A tryptophan marks this site, lying on a strand of the target with tyrosines and a helix glutamate nearby. The target is a PHD-type domain-containing protein from Pentapetalae, and the binder is a nanobody (VHH). Every structure and binding outcome here is a computational prediction, and none comes from an assay.

Target sequence: MAKAKAPRRTLDSYTVKPINKTVKPGDCVLMRPSDPSKPSYVAKIERIESDGRGPNVRVRVRWYYRPEESIGGRRQFHGSKEVFLSDHYDTQSADTIEGKCMVHSFKNYTKLDAVGNDDFFCRFEYNSSTGAFNPDRVAVYCKCEMPYNPDDLMVQCEGCSDWFHPACIEMSAEEAKRLDHFFCENCSSEGQKKLQNSHNTRQSDAKAETKRRRR

Starting nanobody: EVQLVESGGGLVQPGRSLTLSCAASGLQIIRRTMGWYRQAPGKQRELVAAISFYLTDYADSVKGRFTISRDNAKNSIYLQMNSLRPEDTALYYCALFRAKASDYDVDSVAYWGQGTQVTVSS

Predicted structure:
Amino acid sequence: MAKAKAPRRTLDSYTVKPINKTVKPGDCVLMRPSDPSKPSYVAKIERIESDGRGPNVRVRVRWYYRPEESIGGRRQFHGSKEVFLSDHYDTQSADTIEGKCMVHSFKNYTKLDAVGNDDFFCRFEYNSSTGAFNPDRVAVYCKCEMPYNPDDLMVQCEGCSDWFHPACIEMSAEEAKRLDHFFCENCSSEGQKKLQNSHNTRQSDAKAETKRRRR
Amino acid sequence: EVQLVESGGGLVQPGRSLTLSCAASGLQIIRRTMGWYRQAPGKQRELVAAISFYLTDYADSVKGRFTISRDNAKNSIYLQMNSLRPEDTALYYCALFRAKASDYDVDSVAYWGQGTQVTVSS
């Protein structure tokens, strides 16, 4: 028995005085890093406890990991606001909470009108001991066959409905934004066949759709 | 493969100080719960100190004398042991706890070091 034990009491909520914010189980929070040059850590509150001596409130949290914090490091398809829900739990003083944040599902994140400083998204669970992800596969796009990064500009092919990074198809971002219609290399041959078979087709008024996409 | 390698043990006179170090490899220890245990001959292995992010915990017998710390850049934890007493004589072990651990039971430890001997005698 390494420590003195006070009776612990579970709290339904707690107001963090320095930030004047009330937190409860299920909320996501930003926690102060030990190195002030590092970004805040992201955590989900699982439980709030008081030790019976008044002001010593503790939170049991489940850590989110930023891609840079994971065994495999940041990959090209990881979004700048992406975090992984880990299997790593911890108990910390509630006074380390710097603020509240939102960790959105990937689907809801891609629907946001604006991404704020305190918005994050999660599409992977992460095993902190092995580096494994769940799910271990996600839909891939483009010639590069990479998962969708919601920060990327992509153009959709009207032939095959796949999404392409402009750089992967030797197109500038400005060219991609001006497109009315887009057919990838494979579908351009099929589009040419369709045009050859149709004598009365004008293609100049069509619009290309550019948007982020998830499967 | 995760390894924990302790160093800094030795023979010292009562009242003196020692610093133990534990270097981890094969896993980054950032935010992980780690600790120091000790085992004297004929006794059970007991927790000395633990560190989890900002929180530290100490055995009552060492409070005020020992300080645990972490250096994430060196992937290491330390135990500063001041005012050493003969009853501090033991084999000291570094421990890395399981990611889901909720207590300091020995069964919650995922990896152990091989130990470093501390002997305090006049």

Numbering runs sequentially along each chain and follows no antibody scheme. In the starting model, the first running best, binder R31 in CDR1 lies against that tryptophan, target W63. CDR2 meets the surface around target Q92, and CDR3 reaches target R60 and Y89.

Applied to the running best, F53G+Y54S+A99L is predicted to disfavor binding. Beforehand, binder F53 rests on target Y41, W63 and Q92, binder Y54 hydrogen-bonds to the target backbone from R32 to S34, and binder A99 pairs backbones with target Y89. The variant cannot be placed reliably. Losing the CDR2 rings is a plausible cause, though A99L in CDR3 may contribute.

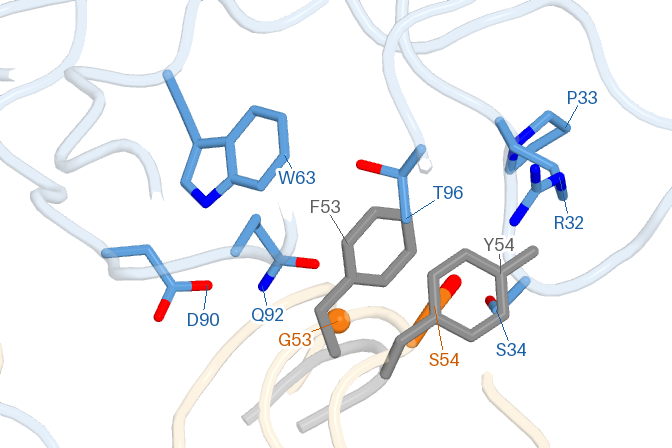
Y54S and F53G near target S34, W63 and Q92, with old side chains gray, new ones orange and target residues blue. These views use one predicted model apiece and draw its polar contacts as dashes; the text follows the consensus of the predictions, so the two can differ.

Versus the running best, the Y58N+K100S+S102K variant is probably the weaker binder, as modelled. Binder Y58 in CDR2 starts without a lasting contact. In CDR3, K100 lies on target Y89 and bonds through its backbone to target R60, which binder S102 only grazes. No dependable pose emerges, so the cause stays open.

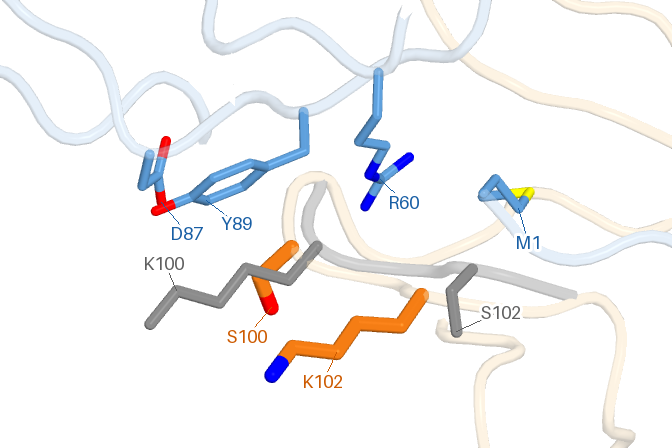
K100S and S102K beside target R60, D87 and Y89.

Here K100G+A101I is examined. Predicted binding is greatly enhanced, and this becomes the running best. These CDR3 positions give up their backbone bonds to target R60. Binder G100 bonds to target D90 instead, while I101 has no steady partner. The pose shifts, bringing binder Q28 onto target E69, I71 and Y126, at the cost of hydrogen bonds from binder R31 and S52. A more flexible CDR3 may let the nanobody reseat, but neither mutation is isolated.

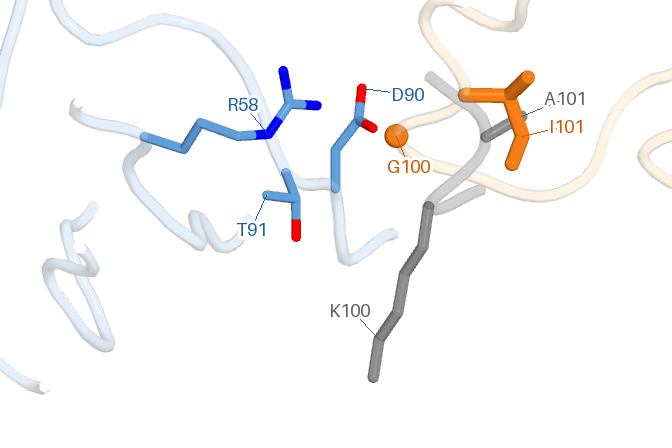
K100G and A101I with target R58, D90 and T91, the old binder laid onto the new pose.

All told, the L27F+Q28T+F53G variant is expected to bind more weakly. In CDR1, binder position 27 leaves target S129, and position 28 loses its hydrogen bonds to target E69, Y126 and S128. Binder F53 had covered target M31, Y41, W63, Q92 and T96, whereas glycine merely brushes Q92. The pose moves again, and the bonds gained by binder R31 and S52 apparently cannot compensate.

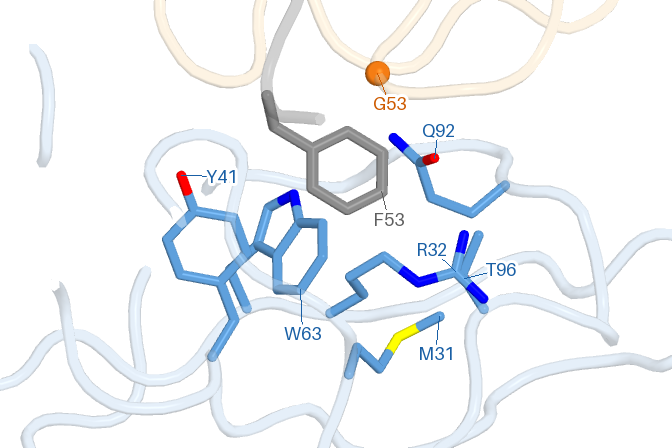
F53G among target M31, Y41, W63, Q92 and T96.

Applied to the running best, L55R+A99V+G100D favors binding in the prediction, and all three mutations carry forward. Binder position 55 in CDR2 still only grazes target S34, as position 99 does target Y89. Binder D100 trades the backbone bond to target D90 for packing against target T91. These modest changes do not explain the gain.

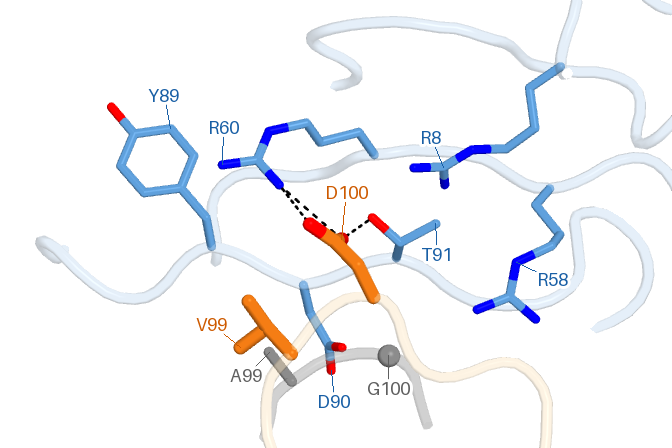
G100D and A99V near target R58, R60, Y89, D90 and T91.

Versus the running best, Q28H+R32L is predicted to be much the weaker binder. Binder H28 keeps the bond to the target E69 backbone and the contact with I71, but loses target Y126 and S128. Leucine at binder position 32, also in CDR1, cannot reproduce arginine's hydrogen bond to target S128 and scarcely reaches target H88. This edge of the site seems to suit long polar side chains.

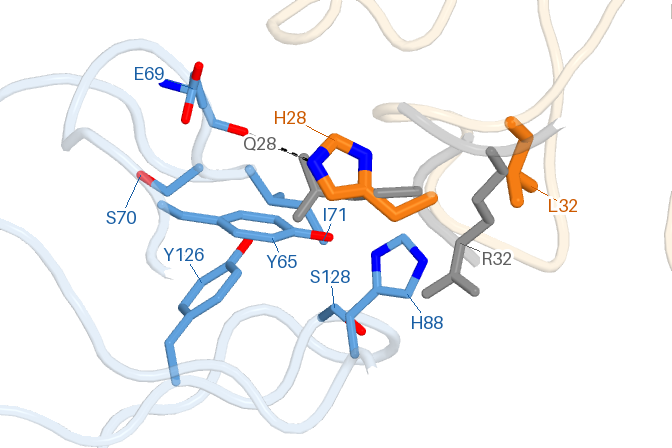
Q28H and R32L with target E69, I71, H88, Y126 and S128.

Here D100G is examined alone. Computed binding is enhanced, so glycine returns to the running best. Its backbone bonds to target D90 and the T91 backbone, where aspartate only leaned on T91. Binder V99 and F53 gain contacts, while binder L27 and R32 lose some. Having no side chain probably lets CDR3 approach the strand, and the earlier gain now appears to belong to L55R, A99V or both.

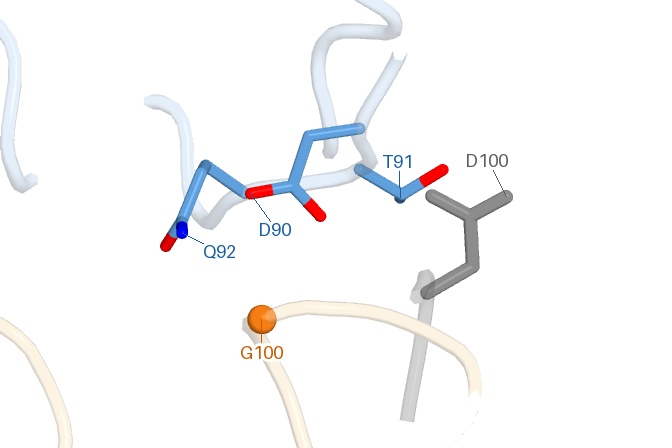
D100G along target D90, T91 and Q92, the old binder laid onto the new pose.

All told, the Q28T+Y54S variant binds more weakly in the model. Threonine seems too short to make binder Q28's bonds to target E69 and Y126, and only skims target Y65 and S128. Serine at binder position 54 gives up the ring's packing on target T96. Either loss could account for the result.

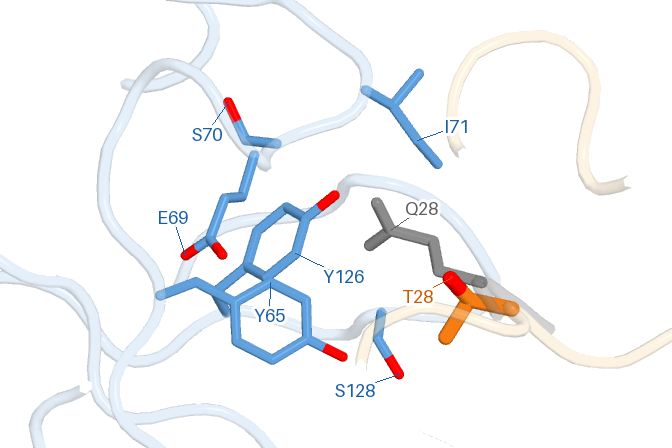
Q28T near target Y65, E69, I71, Y126 and S128.

Applied to the running best, G26H+R31W+I101Y is predicted to disfavor binding strongly. Binder R31 had lain against target Y41, W63 and Y65, bonding to the Y64 backbone and forming a salt bridge with E69. Such an aromatic, acidic pocket suits a cation, which tryptophan cannot supply. However, binder G26 had also bonded to target S129, and binder I101 had settled against target R58 and T91 to S93. With no trustworthy pose, the blame cannot be divided.

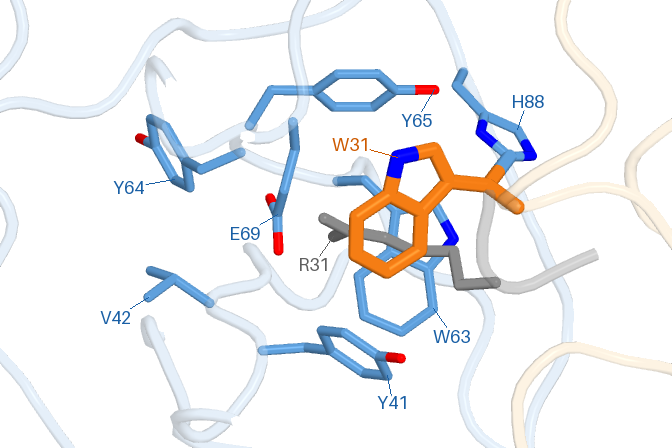
R31W among target Y41, W63, Y64, Y65 and E69.

Versus the running best, the L27F variant is expected to be about an equally good binder, and it is not kept. Leucine and phenylalanine each make only glancing contact near target S128. Binder I30 gains packing on target Y41, while binder Q28 loses packing on target Y126. Position 27 looks peripheral enough to accept either hydrophobic side chain.

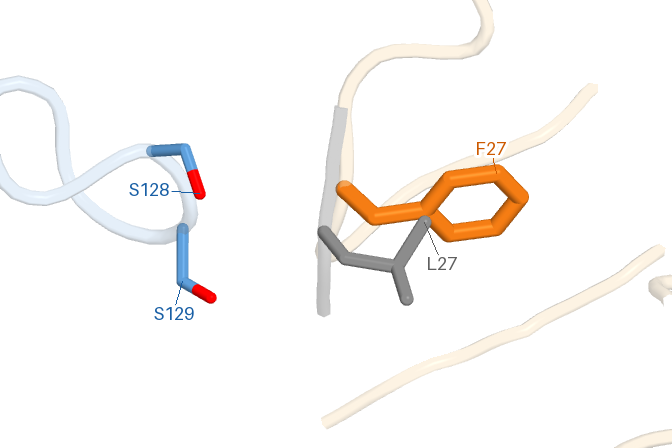
L27F beside target S128 and S129.

Here G26L+V99H is examined. Predicted binding is diminished. Binder position 26 in CDR1 loses its backbone bond to target S129, and H99 only brushes target D90 and T91, where valine sat against T91. Binder G100 also loses its backbone pairing with T91, although binder R32 gains a bond to target H88. The larger histidine may hold CDR3 off the strand.

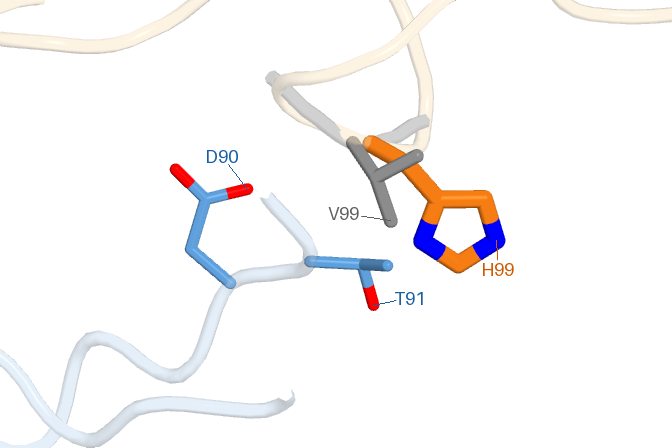
V99H beside target D90 and T91.

All told, the Q28N+R55L variant is computed to bind far more weakly. It has no credible pose to inspect. Binder R55 had hardly met target S34, whereas binder Q28 bonded to target E69 and Y126. Asparagine offers the same amide on a shorter chain, so lost reach is a reasonable guess, though R55L may share the cost.

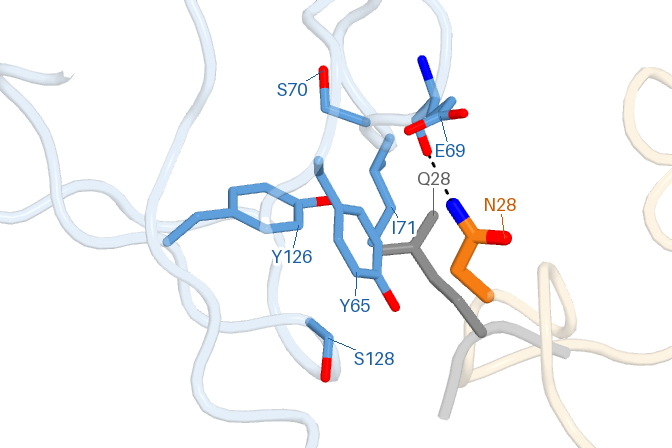
Q28N with target E69, I71, Y126 and S128.

Applied to the running best, G100N strongly disfavors modelled binding. The asparagine touches and hydrogen-bonds to target T91, but glycine's backbone bonds to target D90 and T91 disappear. Binder V99 and F53 lose contacts as binder L27 and R32 regain theirs. As with aspartate, a side chain here seems to obstruct the close approach of the backbone.

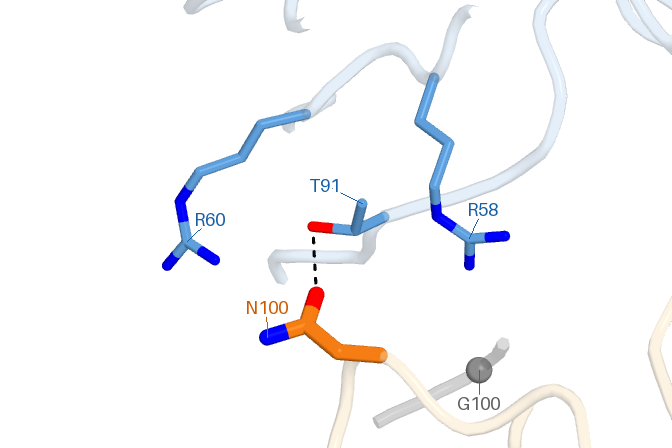
G100N near target R58, R60 and T91, the old binder laid onto the new pose.

Versus the running best, Y54F+I101V is predicted to be the weaker binder. Binder F54 still rests on target T96. Binder V101, however, just reaches target R58, losing isoleucine's packing along target T91 to S93 and its backbone bond to T91. That points toward the smaller CDR3 side chain, but binder F53 also loses contacts, and the missing tyrosine hydroxyl is not tested alone.

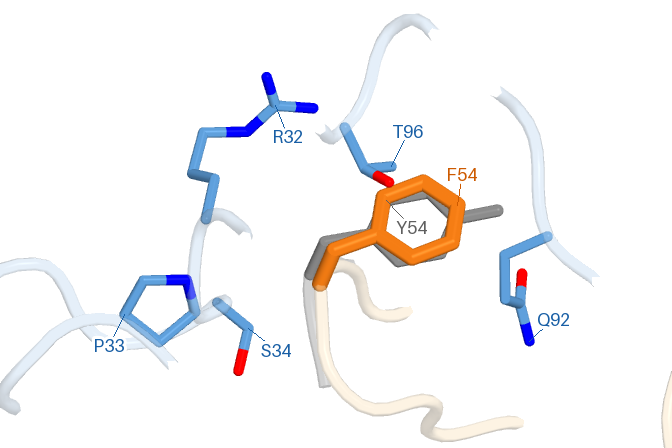
Y54F near target R32, P33, S34, Q92 and T96.

Here G26S+V99D is examined. Computed binding is enhanced, and both mutations join the running best. Where valine simply lay against target T91, binder D99 also hydrogen-bonds to its side chain and backbone and forms a salt bridge with target R60. These gains plausibly outweigh the like charge of nearby target D90 and the backbone bonds lost at binder positions 26, 53 and 100. Binder S26 only skims target S129, but binder L27 and R32 regain contacts with that loop, so G26S may contribute.

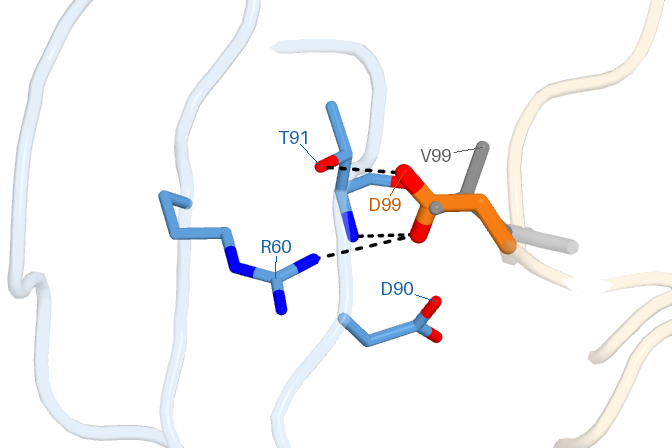
V99D with target R60, D90 and T91.

All told, the L27S+D99A variant is expected to bind far more weakly. Alanine at binder position 99 loses the salt bridge to target R60 and all contact with T91, and binder I101 loosens from target R58 and T91. Binder S27 retains little of leucine's contact with target S129. The pattern suggests that aspartate anchors CDR3, although its effect is not separated from that of L27S.

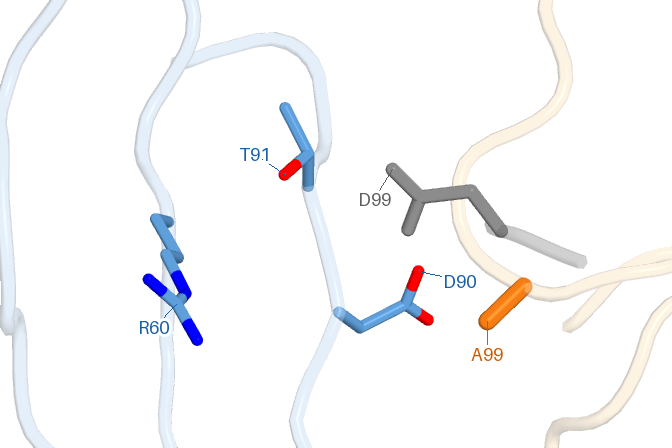
D99A with target R60, D90 and T91.

Applied to the running best, R31N+Y54L is predicted to disfavor binding heavily. The variant finds no reliable placement. Short, neutral asparagine is unlikely to replace binder R31 against target W63 and E69, and leucine removes the binder ring that sat on target T96. Again the loss of arginine is suspect without being isolated.

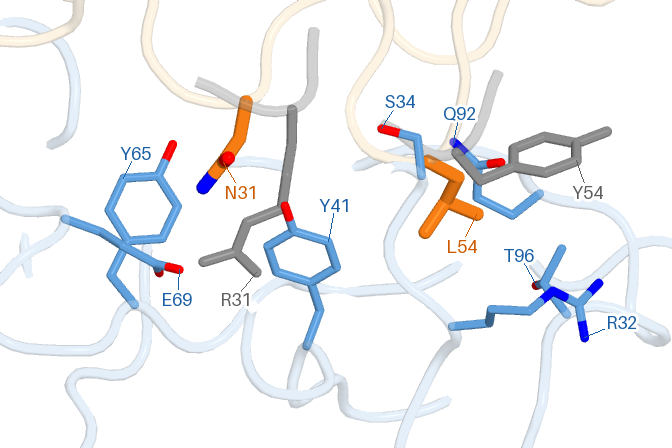
R31N and Y54L near target Y41, Y65, E69, Q92 and T96.

The top-ranked design is the G26S+V99D variant, which differs from the start by G26S+L55R+A99D+K100G+A101I. It is predicted to bind far better than the start, and its interface is modelled with confidence.

Final nanobody: EVQLVESGGGLVQPGRSLTLSCAASSLQIIRRTMGWYRQAPGKQRELVAAISFYRTDYADSVKGRFTISRDNAKNSIYLQMNSLRPEDTALYYCALFRDGISDYDVDSVAYWGQGTQVTVSS

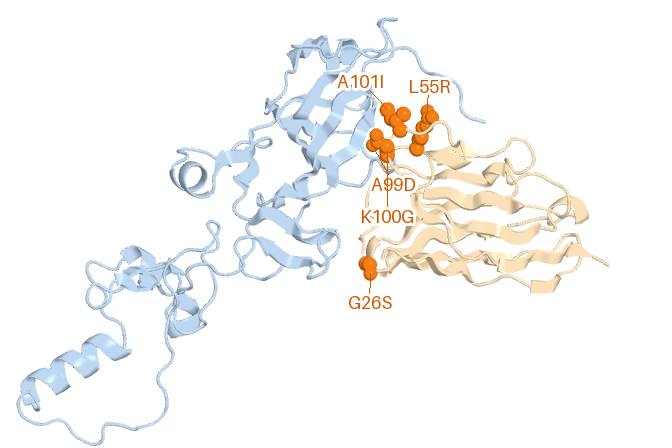
The whole final complex, with the target pale blue, the binder pale orange and side chains that differ from the start as orange spheres.

In CDR1, the predictions favor an arginine at binder position 31 for the pocket of target Y41, W63, Y65 and E69. They also favor a glutamine at 28, long enough to bridge target E69 and Y126, and an arginine at 32 that bonds to target H88 and S128. Binder I30 adds packing on target Y65 and E69, while position 27 accepts leucine or phenylalanine. In CDR2, the preference is for aromatic rings, with binder F53 over target M31, Y41 and W63, and binder Y54 on target T96.

In CDR3, the predictions favor a loop lying close along the target strand at D90 to Q92, with aspartate at binder position 99 facing target R60, glycine at 100 and isoleucine at 101. The glycine is best supported, since single mutations test it, while the other preferences rest mostly on combined mutations. The changes to avoid, on these predictions, are adding a side chain at 100, shortening Q28 or I101, removing the charge of R31 or D99, and stripping the rings from CDR2.